# Editing a minibinder against a Streptomyces CdiI domain protein

The starting design is a helical minibinder of 70 residues, modelled against a CdiI immunity protein domain-containing protein from Streptomyces. Every structure and outcome here comes from computer prediction, and none has been confirmed by experiment.

Target sequence: MSSRKFRPSSIPHFSAEAGGIGEFFTLSLSVEFIDDVPIYKSYIVRNPKSPDARNLREALEYLLRERPATDDDWAELTGVRFWGDDHLYAYLQDLYDYIYGDRKEPPESPDDAPPLGYGV

Starting binder: SNLRLVPVVLYLLKRFGRNPGMREEWRILADSFFDYLEEPEMRREFIEEFGEEGYELLRDRVQRFRREAR

Co-folded model of the target and the binder:
């Protein structure tokens, strides 16, 4: 089966510029910033109609629906290594559910998550 | 919006704190950003964008860096 080569520009609203979706993924979701996700959630919940909130929602929905990136692609984009594709998308699902859904706790950092169950 | 500034500053604070050779820069950045957050106009703007709870989370995070950098 041929898989399409992942291109970051395929993510809805992707931009490498300051404040763009690319910067959010490379800085805000890096392992160094993951403990600060509640701060970004607070902004998004207070500003649900803002371009930032709508653009991030659409980008995450695309990623979760299409699963276009491997964990290697994601590490190249963000510098964050997961334990396989299933671990990456489980994390993105937990992030989506935390920001936009009913999850009460921020997603677990990839450094703290057990590799078993997601990376195997 | 301040959503763009916050990740950059928090990133720098974490990187400086992990490098003993950057301890002075770490203390200066943490103190400067805390003072910035406490300026009346900036406090008001951050509360407007992040809500009171979001502002308090951010402020407490920066204050924690300040205490560690002391």
């Amino acid at each position: 089966m041929s898989s399409r080569k992942f291109r970051p520009s395929s993510i809805p609203h992707f931009s490498a510029e300051a404040g763009g979706i690319g910067e959010f993924f490379t800085l805000s979701l890096s392992v160094e910033f993951i403990d600060d996700v509640p701060i970004y959630k607070s902004y998004i919940v207070r500003n649900p109609k803002s371009p930032d909130a709508r653009n991030l929602r659409e980008a995450l929905e695309y990623l979760l629906r299409e699963r276009p990136a491997t964990d290697d692609d994601w590490a190249e984009l963000t510098g964050v290594r997961f334990w396989g594709d299933d671990h990456l998308y489980a994390y993105l699902q937990d992030l989506y559910d935390y920001i936009y859904g009913d999850r009460k706790e921020p997603p677990e950092s990839p450094d703290d998550a057990p590799p078993l169950g997601y990376g195997v | 919006s301040n959503l763009r500034l916050v990740p950059v500053v928090l990133y720098l604070l974490k990187r400086f704190g992990r490098n003993p050779g950057m301890r002075e820069e770490w203390r200066i950045l943490a103190d400067s950003f805390f003072d910035y957050l406490e300026e009346p106009e900036m406090r008001r703007e951050f509360i407007e964008e992040f809500g009171e709870e979001g502002y308090e989370l951010l402020r407490d995070r920066v204050q924690r860096f300040r205490r560690e950098a002391r």

The binder's first helix lays L3, V6, P7, L10 and Y11 along a patch that includes target L27, F33, Y40 and Y43. From helices 3 and 4, binder F50, L57 and L58 cover target P38, I39 and Y43. Binder K14, R18 and R61 form salt bridges with the target's acidic E32 and D36.

Each candidate is made from the best design so far, called the reference, and compared with it. Edits always name binder residues.

## 1. L10Y/F50G

Binder L10 rests against target F33 and D36, while F50 covers target I39 and Y43. The pair of edits gives a predicted loss, with no reliable placement of the binder. Glycine removes an aromatic ring and may loosen helix 3, and tyrosine may crowd the leucine's site, so either could be responsible.

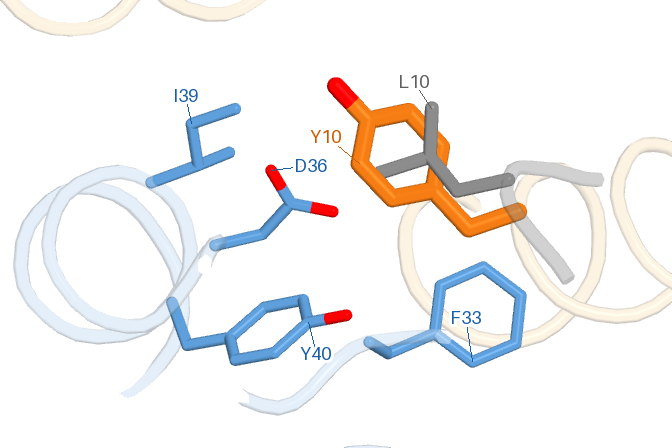
L10Y is shown near target F33, D36, I39 and Y40, with the old side chain gray, the new one orange and target residues blue. Throughout, dashed lines are the polar contacts of just the one model drawn; only those that persist from model to model count as bonds in the text.

## 2. S1W

The binder's first residue, S1, only grazes target Y43 and D52. Tryptophan here brings a predicted loss, and the binding arrangement becomes uncertain. Perhaps this edge of the interface cannot accommodate so large a ring.

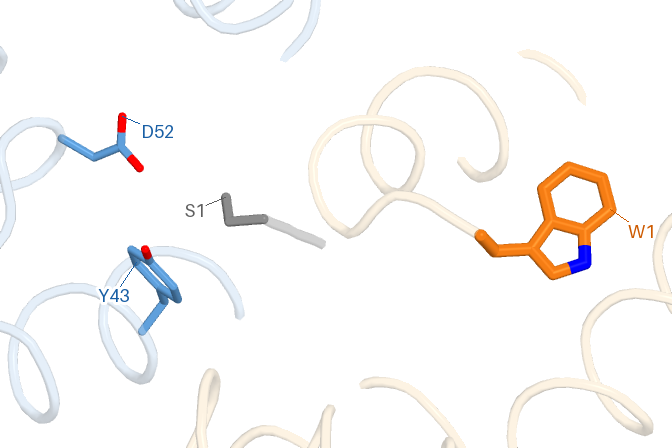
S1W is overlaid on the reference pose beside target Y43 and D52.

## 3. V6A

Binder V6, in helix 1, sits against target Y40. Trimming it to alanine causes a large predicted loss and leaves no dependable model of the complex. Alanine generally suits a helix better than valine does, so the likelier cost is the missing nonpolar contact with the tyrosine ring.

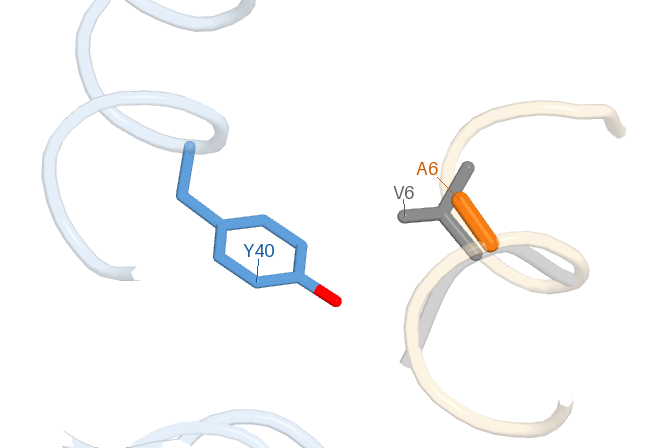
V6A is shown against target Y40.

## 4. V6M/F50Y

These edits alter the binder valine touching target Y40 and the phenylalanine lying over target I39 and Y43. The predicted loss is large, and the binder's position is unresolved. Methionine is longer and more flexible than valine, while tyrosine adds a hydroxyl that is costly to bury without a partner. Either could spoil a close fit.

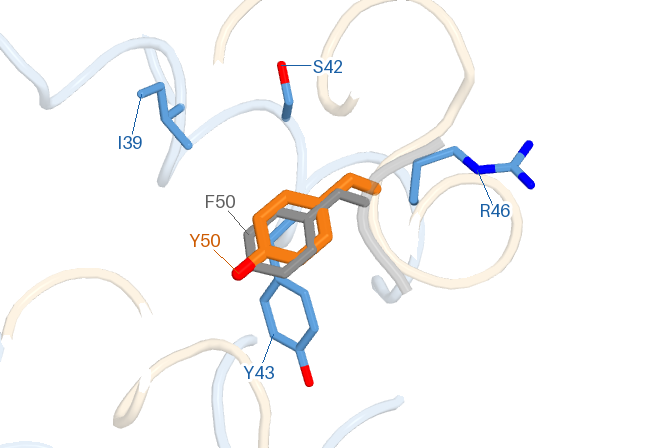
F50Y appears among target I39, S42, Y43 and R46.

## 5. L3N/R4T/V6L

Near the start of helix 1, binder L3 meets target Y40, Y43 and D52, R4 hydrogen-bonds to the backbone of target A18, and V6 touches target Y40. Changing all three produces a large predicted loss, without a trustworthy pose. Polar asparagine may suit the tyrosine patch poorly, or leucine may have an awkward shape for position 6. No edit is isolated, though each candidate that replaces V6 has fared badly.

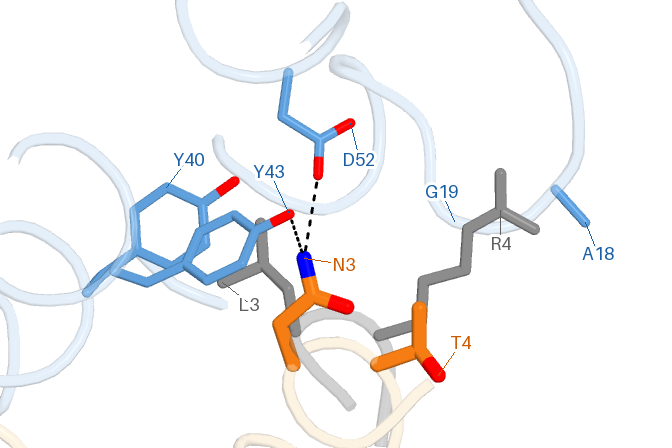
L3N and R4T are shown with target A18, G19, Y40, Y43 and D52.

## 6. Y11W/G54Y

Binder Y11 leans on target L27 and F33, and the backbone of G54, in helix 4, hydrogen-bonds to target S42. A large predicted loss follows, and no convincing complex emerges. Glycine lets a backbone approach its neighbour closely, so a tyrosine there might push the proteins apart, although the bulkier tryptophan could also contribute.

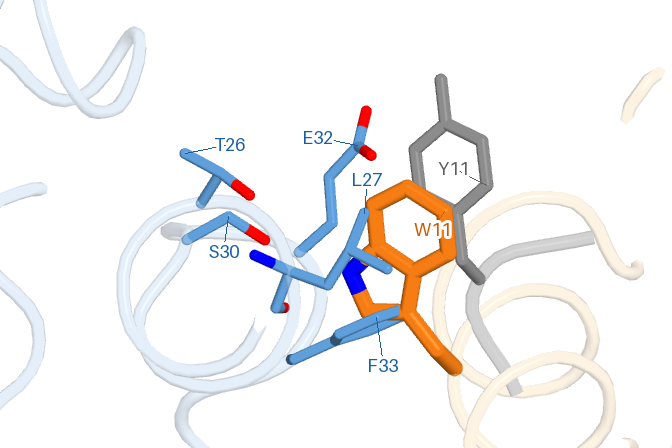
Y11W is superimposed on the reference pose near target T26, L27, S30, E32 and F33.

## 7. R4V

Binder R4 reaches target A18 and G19. With valine in its place, the prediction is essentially unchanged, and the reference stays. V4 still touches target G19 but gives up the hydrogen bond to target A18. Binder L10 and Y11 also lose contact with target F33, and Y11 with target L27. These interactions appear dispensable, which points suspicion in candidate 5 toward the other edits.

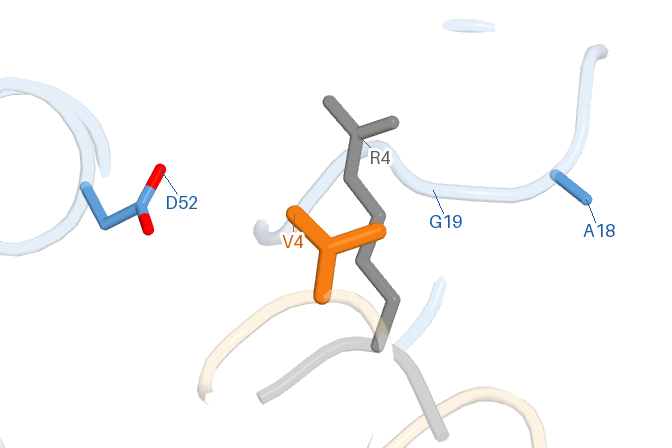
R4V is shown beside target A18, G19 and D52.

## 8. L3V/F50Q

Binder L3 and F50 both touch target Y43, with L3 also reaching target Y40 and D52, and F50 target I39. This candidate suffers a large predicted loss and cannot be placed with confidence. Shortening one side chain and making the other polar plausibly strips nonpolar cover from the target's tyrosines, but their separate effects are unknown.

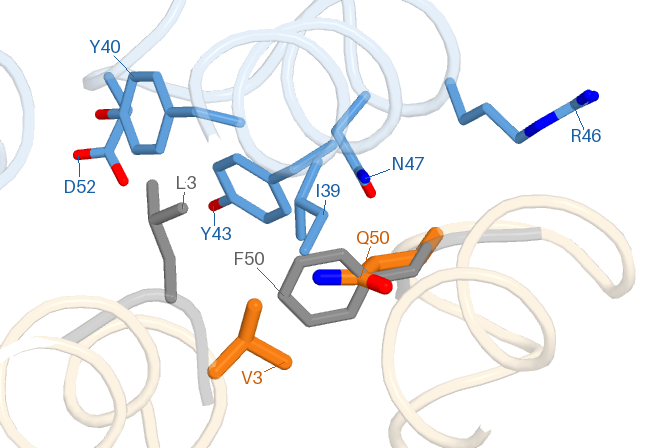
L3V and F50Q appear with target I39, Y40, Y43, R46, N47 and D52.

## 9. L3F/V8T

Binder L3 lies against target Y40, Y43 and D52, while V8 only brushes target E23 and L27. The result is a predicted gain, and both edits enter the reference. F3 keeps the leucine's partners, and T8 hydrogen-bonds to target E23, although binder R4 loses its bond to target A18 and L10 its contact with target F33. A ring may fit the tyrosines better, and a hydroxyl suits the glutamate. Either or both could explain the gain.

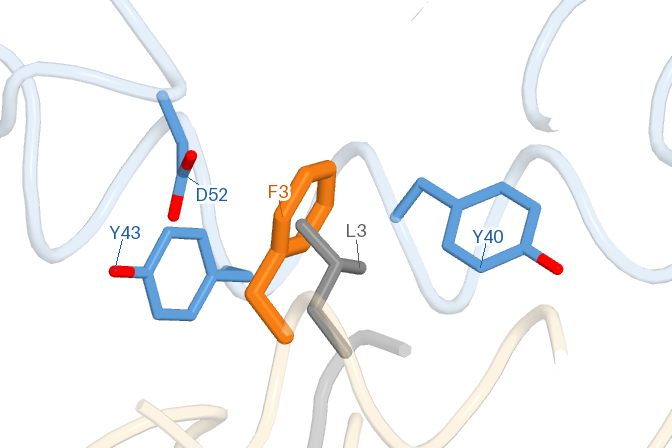
L3F is shown against target Y40, Y43 and D52.

## 10. P7L

In the new reference, binder P7 touches target Y40 from within helix 1. Leucine delivers a large predicted gain and is carried forward. L7 reaches target E23 and F24 as well as Y40, while binder L10 now meets target Y40 and R61 meets target I39. Leucine probably fills space that proline leaves open. It also restores a backbone NH, which may steady the helix.

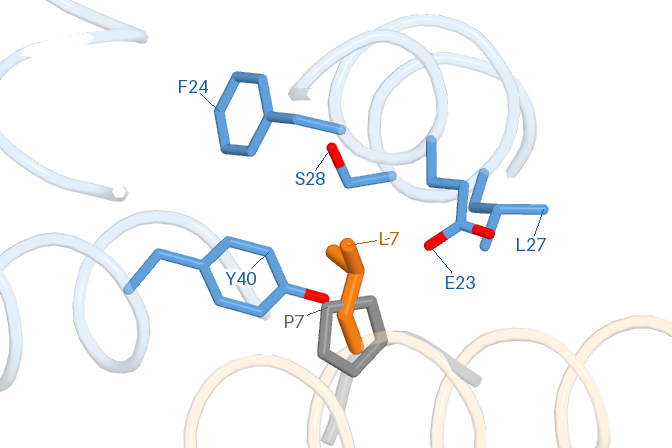
P7L appears among target E23, F24, L27, S28 and Y40.

## 11. F3H/L58V

Binder F3 contacts target Y40, Y43 and D52, and L58, in helix 4, rests on target I39. Together the edits incur a large predicted loss. H3 keeps the tyrosines but loses target D52, and V58 still touches target I39. Binder L7 also parts from target E23 and F24, and L10 from target D36. A more polar ring, a shorter aliphatic side chain, or both may shift how helix 1 sits.

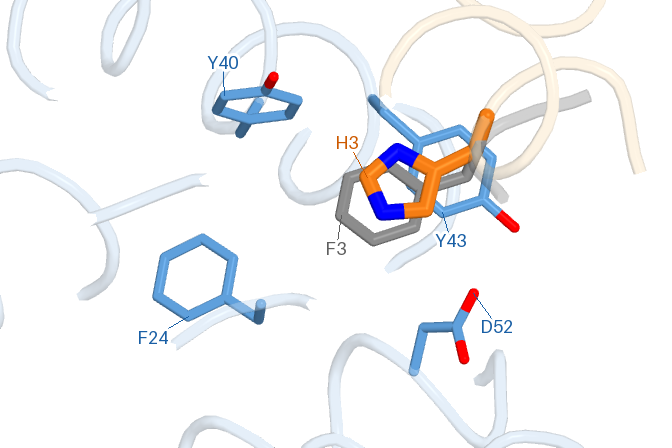
F3H is shown with target F24, Y40, Y43 and D52.

## 12. K14A

Binder K14, further along helix 1, forms a salt bridge with target D36. Alanine makes no appreciable predicted difference and is not adopted. A14 has no lasting target contact, while binder R4 regains its hydrogen bond to target A18. The salt bridge may be worth little because water competes for both charges, or the regained bond may compensate.

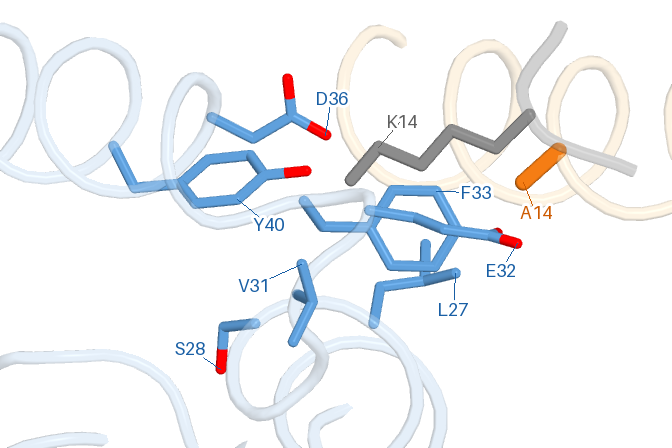
K14A is shown near target residues including E32, F33 and D36.

## 13. Y11F/F65Y

Binder Y11 touches target L27, whereas F65, in helix 4, has no consistent partner on the target. Neither gain nor loss is predicted, so the reference stands. F11 meets target E23 and L27, and Y65 stays out of contact. Binder R4 loses a salt bridge to target D52, and R61 its contact with target I39. The hydroxyl at position 11 seems unnecessary.

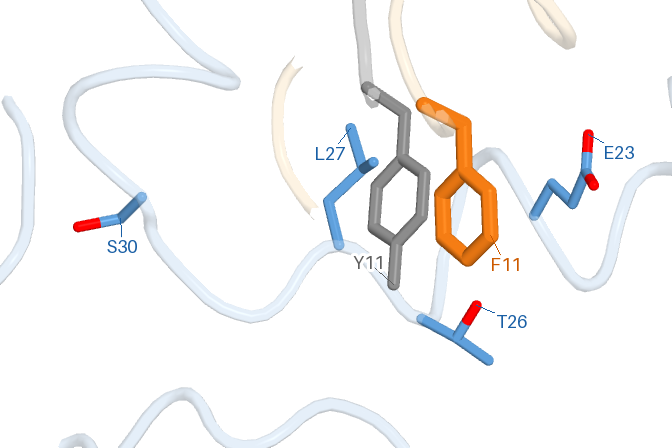
Y11F appears beside target E23, T26, L27 and S30.

## 14. Y11S/R18H/F65K

Binder Y11 rests on target L27, R18 skims target V31, and F65 makes no steady contact. The prediction stays about level, and none of these edits is kept. S11 touches target L27 and hydrogen-bonds to target E23, H18 finds no stable partner, and K65 grazes target E32. Binder K14 gains contact with target E32, while R4 and R61 lose the same interactions as in candidate 13. Position 11 apparently need not be aromatic, perhaps because a hydrogen bond can stand in for the ring.

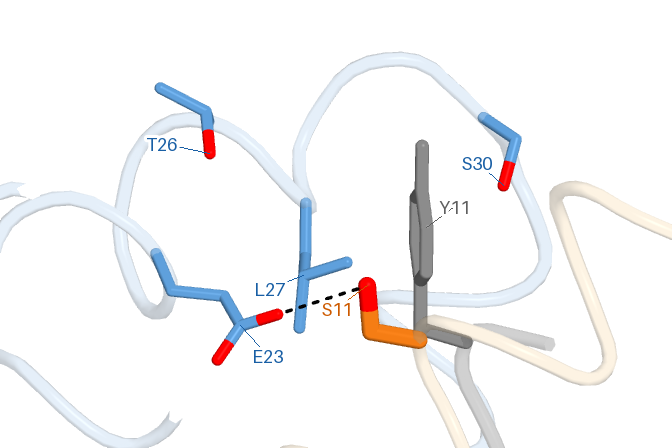
Y11S is shown with target E23, T26, L27 and S30.

## 15. L7Y/G51Q/L57M

Binder L7 nestles against target E23, F24 and Y40, loop residue G51 lightly touches target R46, and L57 covers target P38 and I39. The outcome is a large predicted loss, with the binder's placement uncertain. Tyrosine may be too big for position 7, but replacing a flexible loop glycine or reshaping position 57 could matter too.

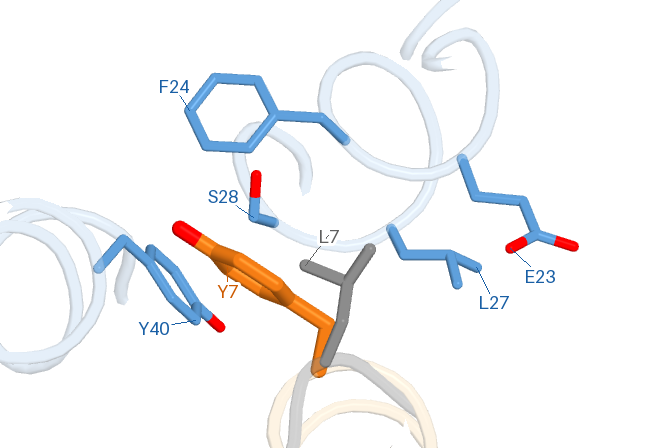
L7Y is laid onto the reference pose among target E23, F24, L27, S28 and Y40.

## 16. L7I/R18H/E48R

Binder L7 contacts target E23, F24 and Y40, R18 just reaches target V31, and the backbone of E48, in helix 3, hydrogen-bonds to target R46. This combination yields a predicted gain and becomes the reference. I7 keeps the leucine's partners, R48 keeps the backbone bond, and H18 hydrogen-bonds to target E32. That bond or isoleucine's branched shape may help, but the contacts do not settle the cause. Candidate 14 also carries R18H and shows neither the bond nor a gain.

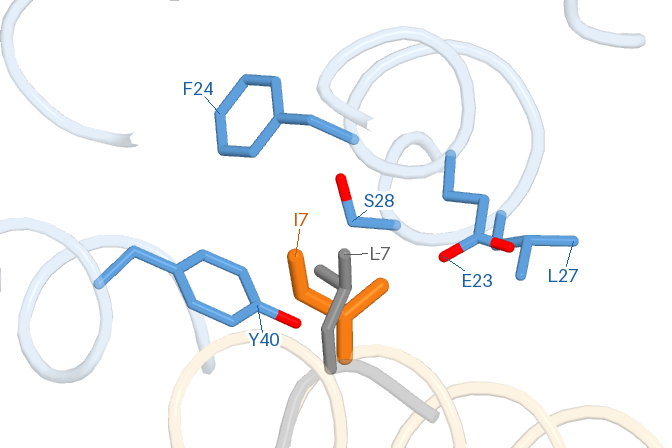
L7I appears among target E23, F24, L27, S28 and Y40.

## 17. E49D

Binder E49, in helix 3, lies against target Y43 and hydrogen-bonds through its backbone to target N47. Shortening it to aspartate leaves the prediction much the same, and the reference keeps E49. D49 makes the same contacts, probably because they depend little on side-chain length.

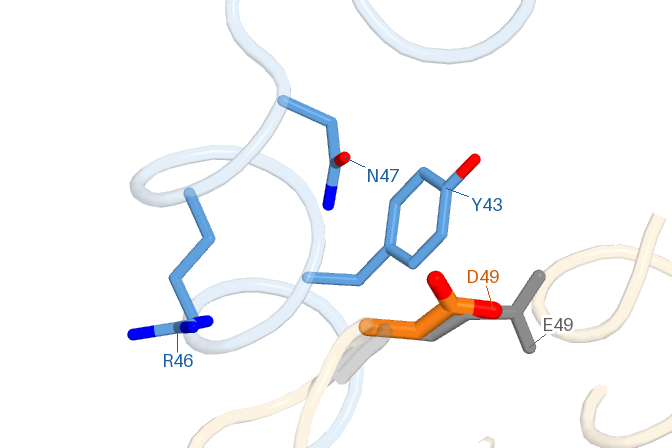
E49D is shown beside target Y43, R46 and N47.

## The resulting design

The best design overall is candidate 16: SNFRLVITVLYLLKRFGHNPGMREEWRILADSFFDYLEEPEMRREFIREFGEEGYELLRDRVQRFRREAR

It carries L3F/P7I/V8T/R18H/E48R relative to the start, amounting to a large predicted gain, and its interface is modelled with confidence.

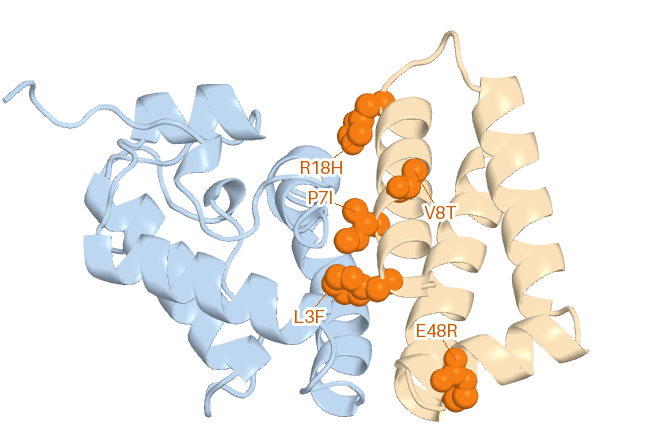
The whole final complex is shown with the target pale blue, the binder pale orange and side chains that differ from the start as orange spheres.

## What this target wants from a binder

The predictions favor closely fitted nonpolar side chains over target F24, I39, Y40 and Y43. The clearest evidence comes from single edits in binder helix 1: position 7 does far better with leucine than proline, and position 6 far better with valine than alanine. Isoleucine also serves at 7. Combined edits support phenylalanine at binder positions 3 and 50, and the best design retains leucines at 57 and 58 over target P38 and I39.

Around this core, binder positions 4, 11, 14, 49 and 65 accept at least some changes. Hydrogen-bonding side chains at 8 and 18, near target E23 and E32, accompany predicted gains, as does arginine at 48. None is tested alone, however, and the T8 bond is not among the final model's contacts.

The predictions argue against shrinking binder V6 or putting tryptophan at position 1. Less certainly, since these edits come in groups, they disfavor smaller or more polar residues at 3, longer ones at 6, replacements for F50, and tyrosine at 7, 10 or 54.